A tryptophan sits in the middle of the surface we are trying to cover, on a helix, with another helix alongside and a loop carrying a tyrosine and a phenylalanine nearby. Our target is a Rap1a immunity protein domain-containing protein from Gammaproteobacteria. Every structure and binding effect you will meet here is predicted by a model, and none is a laboratory measurement.

Here is the target: MSILSRVIGTRKIFIVSLLWTLSASLPAQDVQGNYNVMGLGNNSCSAYVHEHAAHAAYYLSWLAGYMTAYNYTQEDTYSIFSETKNVMQIETWLLDYCKFNGEETFEQATKSLIRNMKYFRIRSKE

And here is our starting minibinder: MKTDSPWFMFLLVSRLHRKDGDAEEVIDKLLEAWRSGDEERIMEILRDFFGDDADDVYEEALRMA

A model of the two together, with the target as the first chain:
């Protein structure tokens, strides 16, 4: 009786300790999974497509700020983009994405860009 | 060669996610083939996923890369 009970008790303590270490990741949103999008990121993709010719620099600045926050908050990430010379390719990709997803926000388009680009990120400065 | 470019593979990965938002297993296999330089395996994965559209998807990525 006592030997088996000790083995079972020890295993339960080990399982509880493991669960504590596995629960370190928390969502940053509110309790319902909502968060506010500020600035041009809250504009629709349709608005981005129509405004791009006149306002490209503003959207790029917003994008750069968002990417900086991504790099700061994500493990093993120095830079989400490995090729900074591809700004025009990034704009072309975002315009194409937004033409087909006009009701989405620019922030949602940016999340889609990141989701596909993360596999090619620079993990370390050196 | 353009097919060695991370941008080329980014374009393919983007097409996979556009078709199936839960394509992570296929993407992992595709990236493994790409890092190994296994061009035949890349086309095999694309054909299995896109069917008859696979060649068009590949050539589109080449043009845009």

The binder has 65 residues, and every number above that belongs to the target. The binder's first helix lays Trp7, Phe10 and Ser14 against that target tryptophan, Trp93, while its second helix meets the loop residues Tyr119 and Phe120. A script picks mutations in the binder, and we compare each variant with the parent sequence, meaning the best design so far.

If we test Met9 to Phe, Leu11 to Met and Arg18 to Ala, the variant is expected to fall far behind the parent sequence. In the parent's first helix, Met9 rests on Phe120, while Leu11 grazes Trp93 and Arg18 grazes Asp96. The variant has no reliable placement on the target. A rigid ring may be too bulky at position 9, but we cannot separate the mutations.

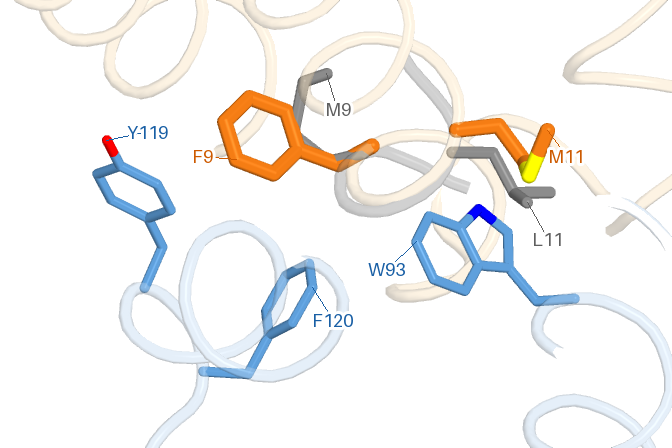
Met9 to Phe and Leu11 to Met near the target's Trp93, Tyr119 and Phe120, with old side chains gray, new ones orange and target residues blue. Only one of the repeated predictions is pictured each time, with dashes for its possible hydrogen bonds; only those that persist from model to model count as bonds in the text.

Looking at Val13 to Ile, Leu31 to Phe and Arg35 to Asn, the predicted verdict is unfavorable. Ile13 adds Phe120 to the valine's contacts with Asn116 and Tyr119. On the second helix, Phe31 keeps both loop aromatics and Asn35 no longer brushes Tyr119. However, Trp34 loses Phe120, Trp7 loses Met117, and Glu24 loses its salt bridge to Arg115. The larger side chains may be displacing their neighbors.

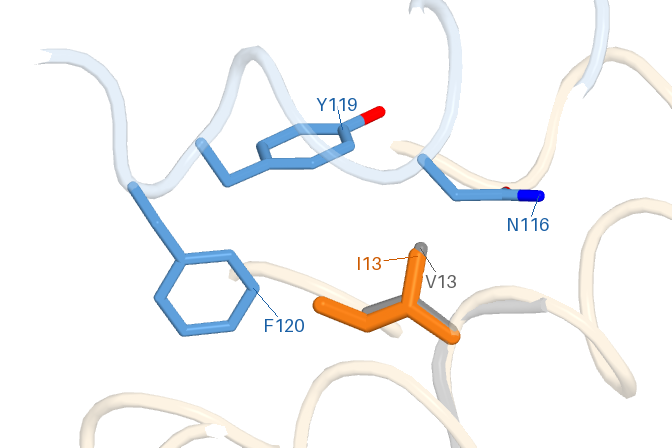
Val13 to Ile beside the target's Asn116, Tyr119 and Phe120.

What Pro6 to Leu, Ile27 to Met and Asp28 to Asn do to predicted binding is weaken it sharply. Pro6, early in the first helix, normally lies against Phe120, while Ile27 packs on Tyr119 and Asp28 skims it. No dependable complex emerges, perhaps because rigid, compact side chains give way to more flexible ones.

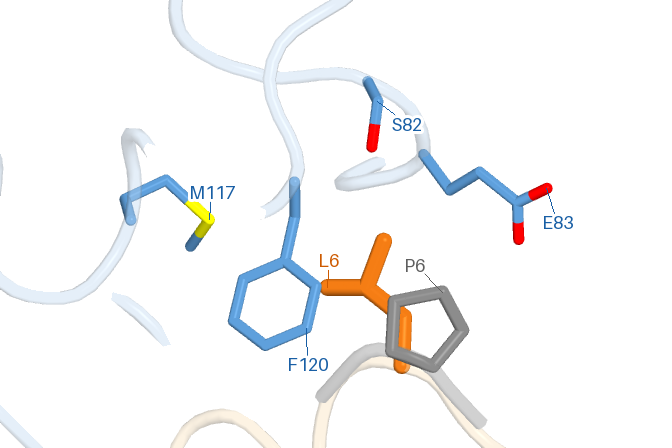
Pro6 to Leu with the target's Ser82, Glu83, Met117 and Phe120.

Following Trp7 to Tyr, Phe10 to Tyr and Ala65 to Val, the complex shows severely impaired binding in the model. In the parent, Trp7 covers Gln89, Ile90, Trp93 and Met117, and Phe10 nestles among Trp93, Leu113, Asn116, Met117 and Phe120. The terminal Ala65 only grazes Gln89. We get no trustworthy pose, and one possible reason is the cost of burying a hydroxyl in that greasy pocket.

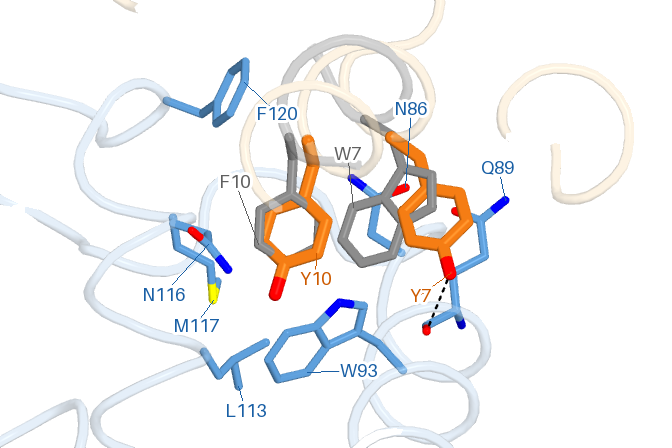
Trp7 to Tyr and Phe10 to Tyr among the target's Gln89, Trp93, Leu113, Met117 and Phe120.

If we try Met9 to Leu, His17 to Asn and Ile27 to Ser, the prediction puts them well behind the parent sequence. His17 ordinarily packs on Arg115 and hydrogen-bonds to Asn116. Asparagine is shorter, and serine offers Tyr119 little nonpolar surface, which may be why this variant finds no convincing position.

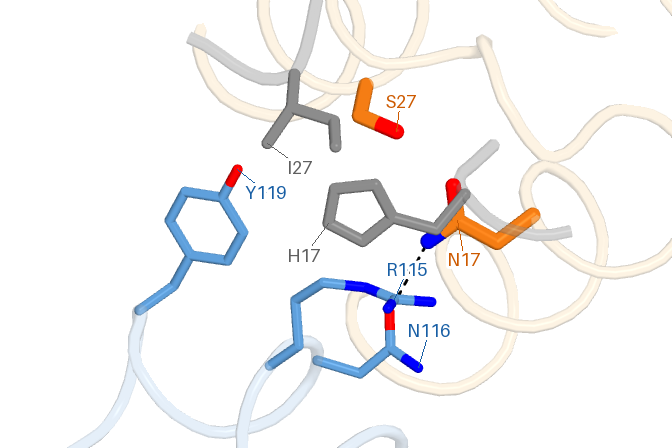
His17 to Asn and Ile27 to Ser facing the target's Arg115, Asn116 and Tyr119.

Looking at Leu11 to Ile and Ile27 to Met, the computed verdict is strongly unfavorable. Ile11 still grazes Trp93 and Met27 still packs on Tyr119, but the Trp7 contact with Met117 and the Glu24 salt bridge disappear. That hardly explains so large a drop.

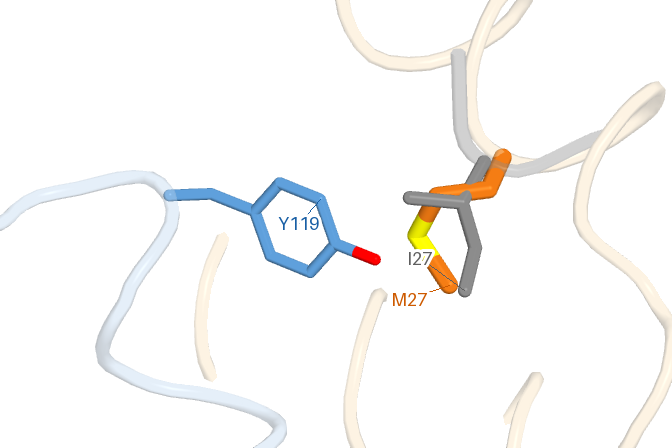
Ile27 to Met against the target's Tyr119.

What Phe10 to Gln, Arg18 to Gln and Leu31 to Ala are predicted to do is greatly weaken binding. A polar amide replaces the pocket's aromatic ring, the arginine near Asp96 goes, and a mere methyl replaces the leucine on Tyr119 and Phe120. The pose becomes uncertain, plausibly from the lost hydrophobic packing.

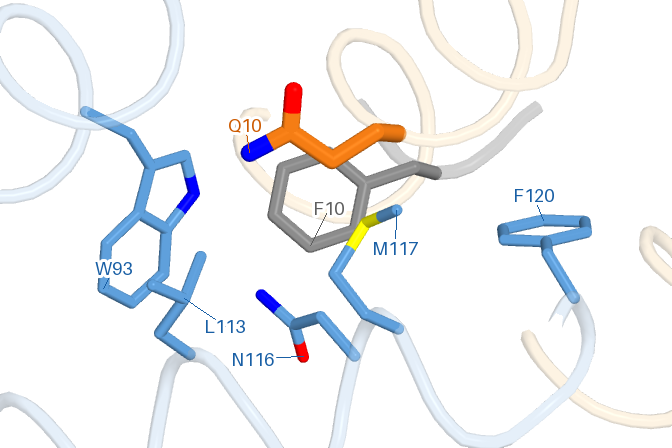
Phe10 to Gln amid the target's Trp93, Leu113, Asn116, Met117 and Phe120.

Following His17 to Arg, Met43 to Leu and Met64 to Phe, the complex shows improved predicted binding. Met64, on the fourth helix, only brushed Gln89, whereas Phe64 settles onto Gln89, Thr92 and Trp93. Arg17 keeps a hydrogen bond to Asn116 and adds bonds to Tyr119 and the Arg115 backbone, though its charge sits near the similarly positive Arg115 and Lys118. Leu43, on the third helix, stays off the target. Elsewhere, Arg15 pairs with Asp96 and Trp7 reaches Asn86, while Glu24 loses its salt bridge. The new aromatic packing is an attractive explanation, but it is not isolated. We carry all three mutations forward.

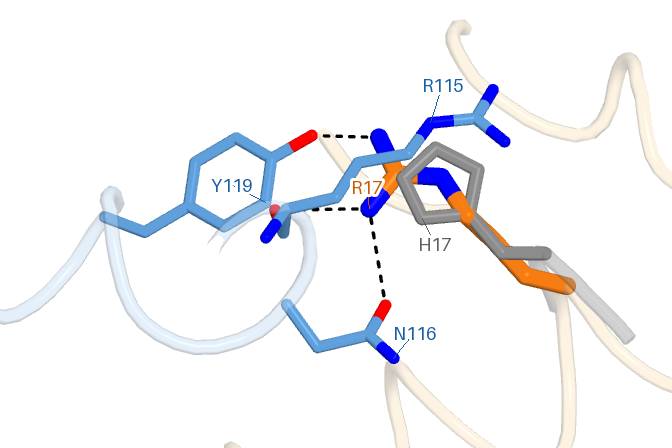
His17 to Arg beside the target's Arg115, Asn116 and Tyr119.

If Pro6 to Gln, Val13 to Pro and Ile27 to Leu are tested, they should land far behind this new parent, by the model's reckoning. All three positions face the aromatic loop, and no credible pose survives. Proline lacks the backbone hydrogen a helix needs, so at position 13 it probably distorts the main binding helix.

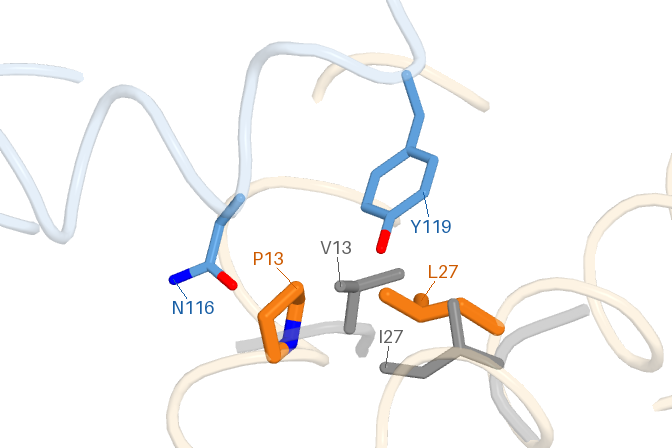
Val13 to Pro and Ile27 to Leu near the target's Asn116 and Tyr119, with the variant laid onto the parent's pose.

Looking at Phe10 to Trp, Glu24 to Gln and Arg35 to Lys, the predicted verdict is heavily unfavorable. The parent's Glu24 hydrogen-bonds to Tyr119, which Arg35 merely skims. The model cannot place this variant with confidence. Tryptophan keeps position 10 aromatic, but may overfill the pocket.

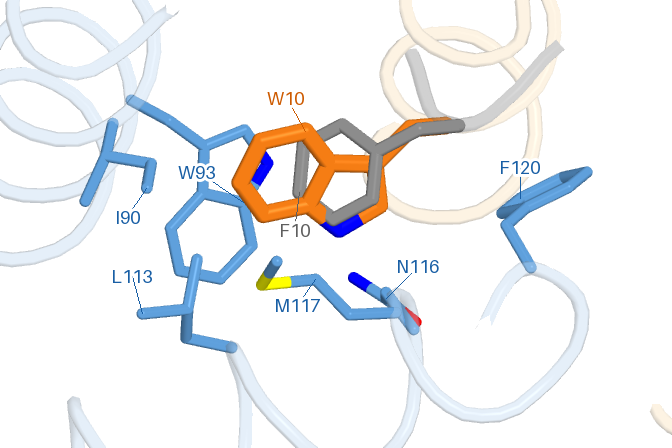
Phe10 to Trp among the target's Ile90, Trp93, Leu113, Asn116, Met117 and Phe120.

What Phe10 to Leu, Arg18 to Leu and Arg35 to Glu do to modelled binding is weaken it drastically. Leucine is hydrophobic but lacks phenylalanine's flat face, and Arg18, which in this parent forms a salt bridge with Asp96, loses its charge. Either could help explain why no reliable pose appears.

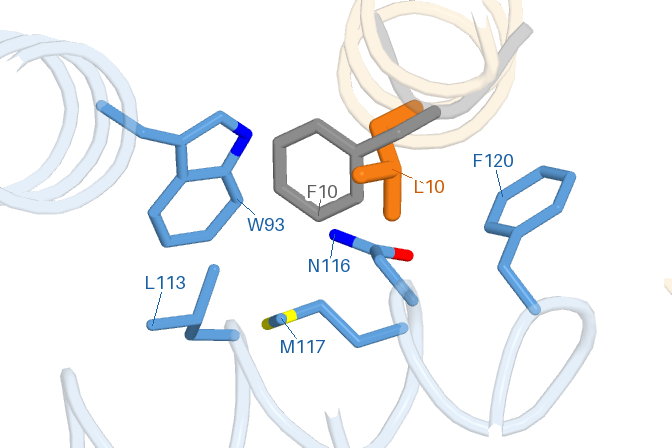
Phe10 to Leu with the target's Trp93, Leu113, Asn116, Met117 and Phe120.

Following Leu16 to Val and Glu40 to Ala, the complex is predicted to bind better. These positions, on the first and third helices, have no lasting contact with the target before or after. The contacts offer no explanation, though an effect on the binder's own fold is conceivable. Both mutations join the parent sequence.

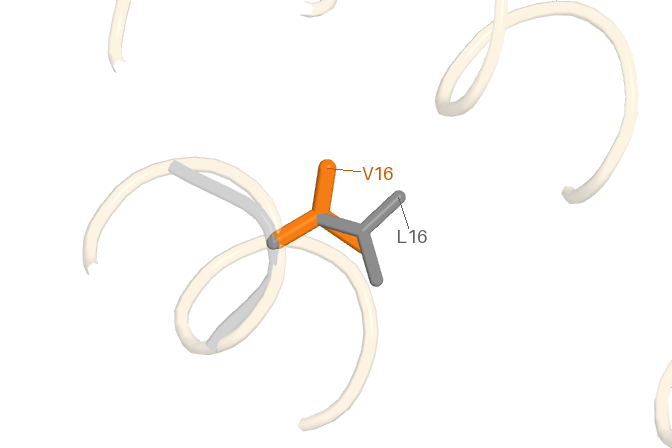
Leu16 to Val, with no target residue close enough to draw.

If we test Lys29 to Glu and Leu62 to Glu, predicted binding comes out about level with the parent sequence. These second- and fourth-helix positions stay clear of the target, which may be why the added negative charge is tolerated. We keep the parent.

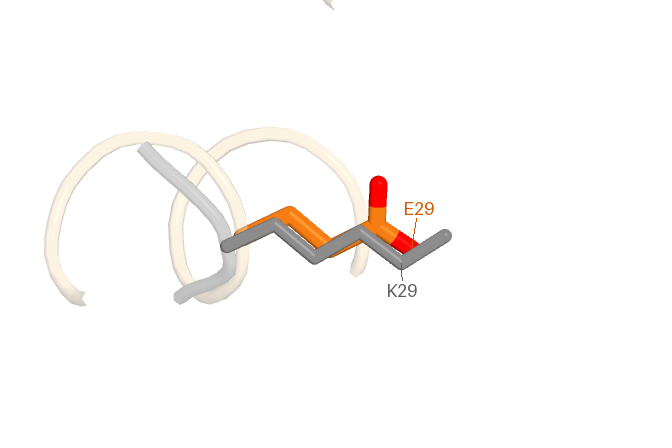
Lys29 to Glu, with no target residue near enough to show.

Looking at Phe10 to Val, Leu11 to Ile and Arg17 to Gln, the model's verdict is sharply unfavorable. Val10 holds only Phe120, giving up Trp93, Leu113, Asn116 and Met117. Gln17 loses the arginine's hydrogen bonds and just brushes Arg115 and Asn116, while Ile11 remains marginal. Trp7 picks up Trp93, but that apparently cannot make up for an emptied pocket and a looser edge.

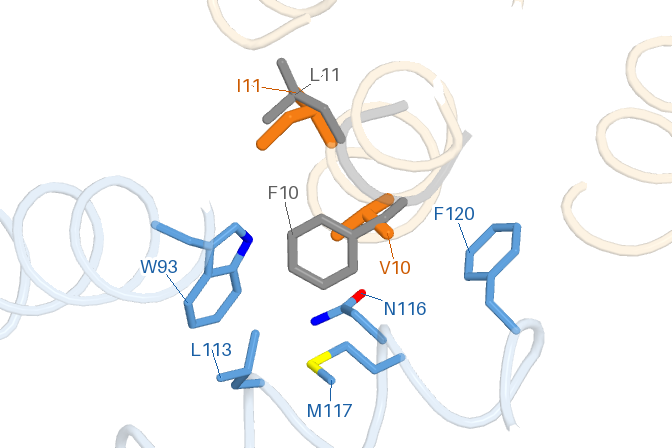
Phe10 to Val and Leu11 to Ile near the target's Trp93, Leu113, Asn116, Met117 and Phe120.

What Met9 to Leu, Glu24 to Ser and Phe64 to Leu are expected to do is weaken binding considerably. Serine is too short and uncharged to replace Glu24, which here engages both Arg115 and Tyr119. Position 64 loses its ring against Trp93, and position 9 gains a branch beside Phe120. With no dependable pose, we cannot say which matters most.

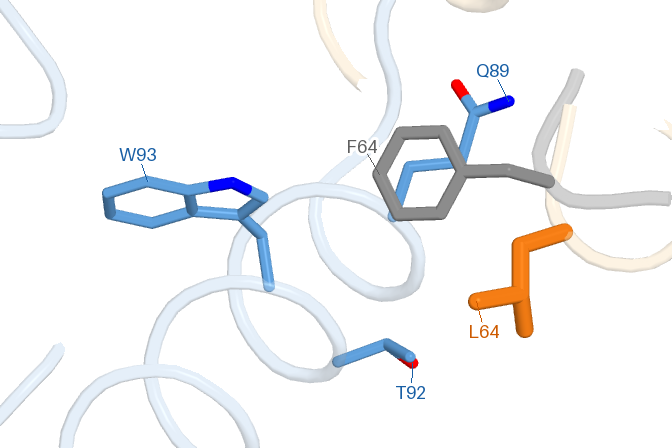
Phe64 to Leu beside the target's Gln89, Thr92 and Trp93.

Following Pro6 to Lys, Trp7 to Phe and Val13 to Ile, the complex shows impaired predicted binding. Lys6 trades Phe81 for Ser82 while keeping Phe120, and Ile13 again reaches Phe120. Phe7 keeps Gln89 and gains Met117, but lets go of Phe81, Asn86 and Ile90. The Arg15 salt bridge and Phe64's packing on Gln89 also go. The smaller ring may leave this end of the site poorly covered.

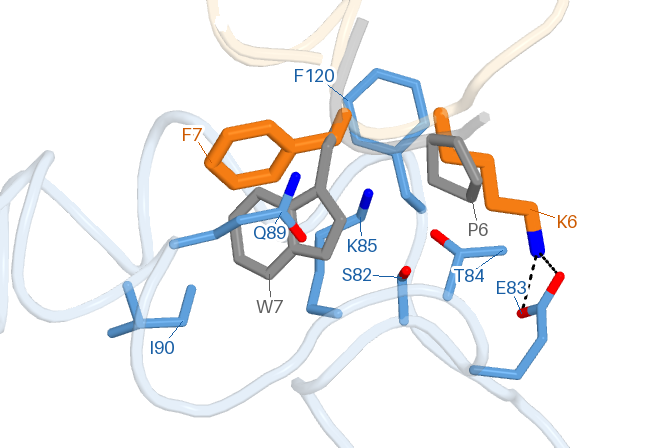
Trp7 to Phe and Pro6 to Lys near the target's Ser82, Gln89, Ile90 and Phe120.

If Met9 to Ala, Arg17 to His and Asp28 to Glu are tested, they are predicted to come out ahead of the parent sequence. Ala9 still touches Phe120, and Val13 now reaches it too, although Pro6 loses it and Trp7 loses Phe81. Glu28 makes no lasting contact. His17 gives up hydrogen bonds to Tyr119 and the Arg115 backbone, but packs on both residues and keeps its bond to Asn116. Less bulk at position 9 or less charge repulsion at position 17 could be helping. We keep all three, restoring the original histidine.

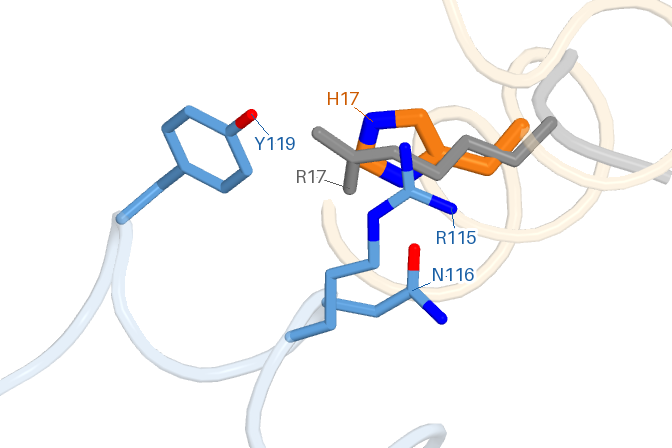
Arg17 to His beside the target's Arg115, Asn116 and Tyr119.

That gives us our best design: MKTDSPWFAFLLVSRVHRKDGDAEEVIEKLLEAWRSGDEARILEILRDFFGDDADDVYEEALRFA

It differs from the start by Met9 to Ala, Leu16 to Val, Asp28 to Glu, Glu40 to Ala, Met43 to Leu and Met64 to Phe. It is predicted to bind far better, with a confidently modelled interface.

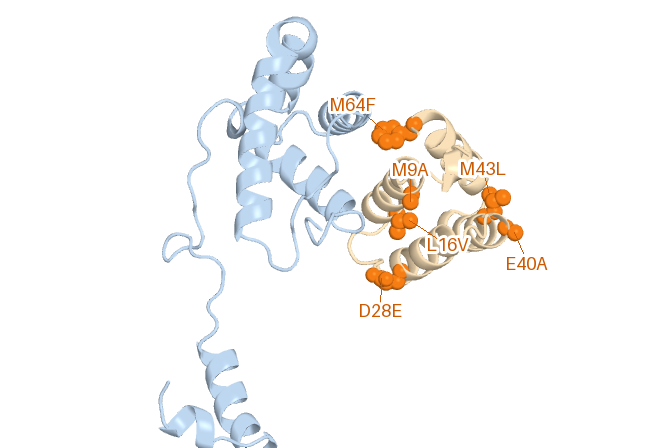
The whole final complex, with the target pale blue, the binder pale orange and side chains that differ from the start as orange spheres.

So what does this target want? Remembering that our mutations always came in groups, the predictions favor an aromatic core: Phe10 in the pocket between Trp93 and Phe120, the broad Trp7 across Asn86, Gln89, Ile90 and Met117, and Phe64 on Gln89, Thr92 and Trp93. Against Tyr119 and Phe120, they favor a small residue at position 9 and close nonpolar packing from Val13, Ile27, Leu31 and Trp34. Around that core, they favor matched polar partners: Ser14 with Trp93, Arg15 with Asp96, His17 with Asn116, Glu24 with Tyr119, and the Gly21 backbone with Arg115.

They disfavor proline or extra bulk at position 13, shrinking Trp7, and replacing Pro6. Above all, they argue for leaving Phe10 and Ile27 alone, since every variant that changes either is predicted to bind far worse, even when the substitution looks conservative.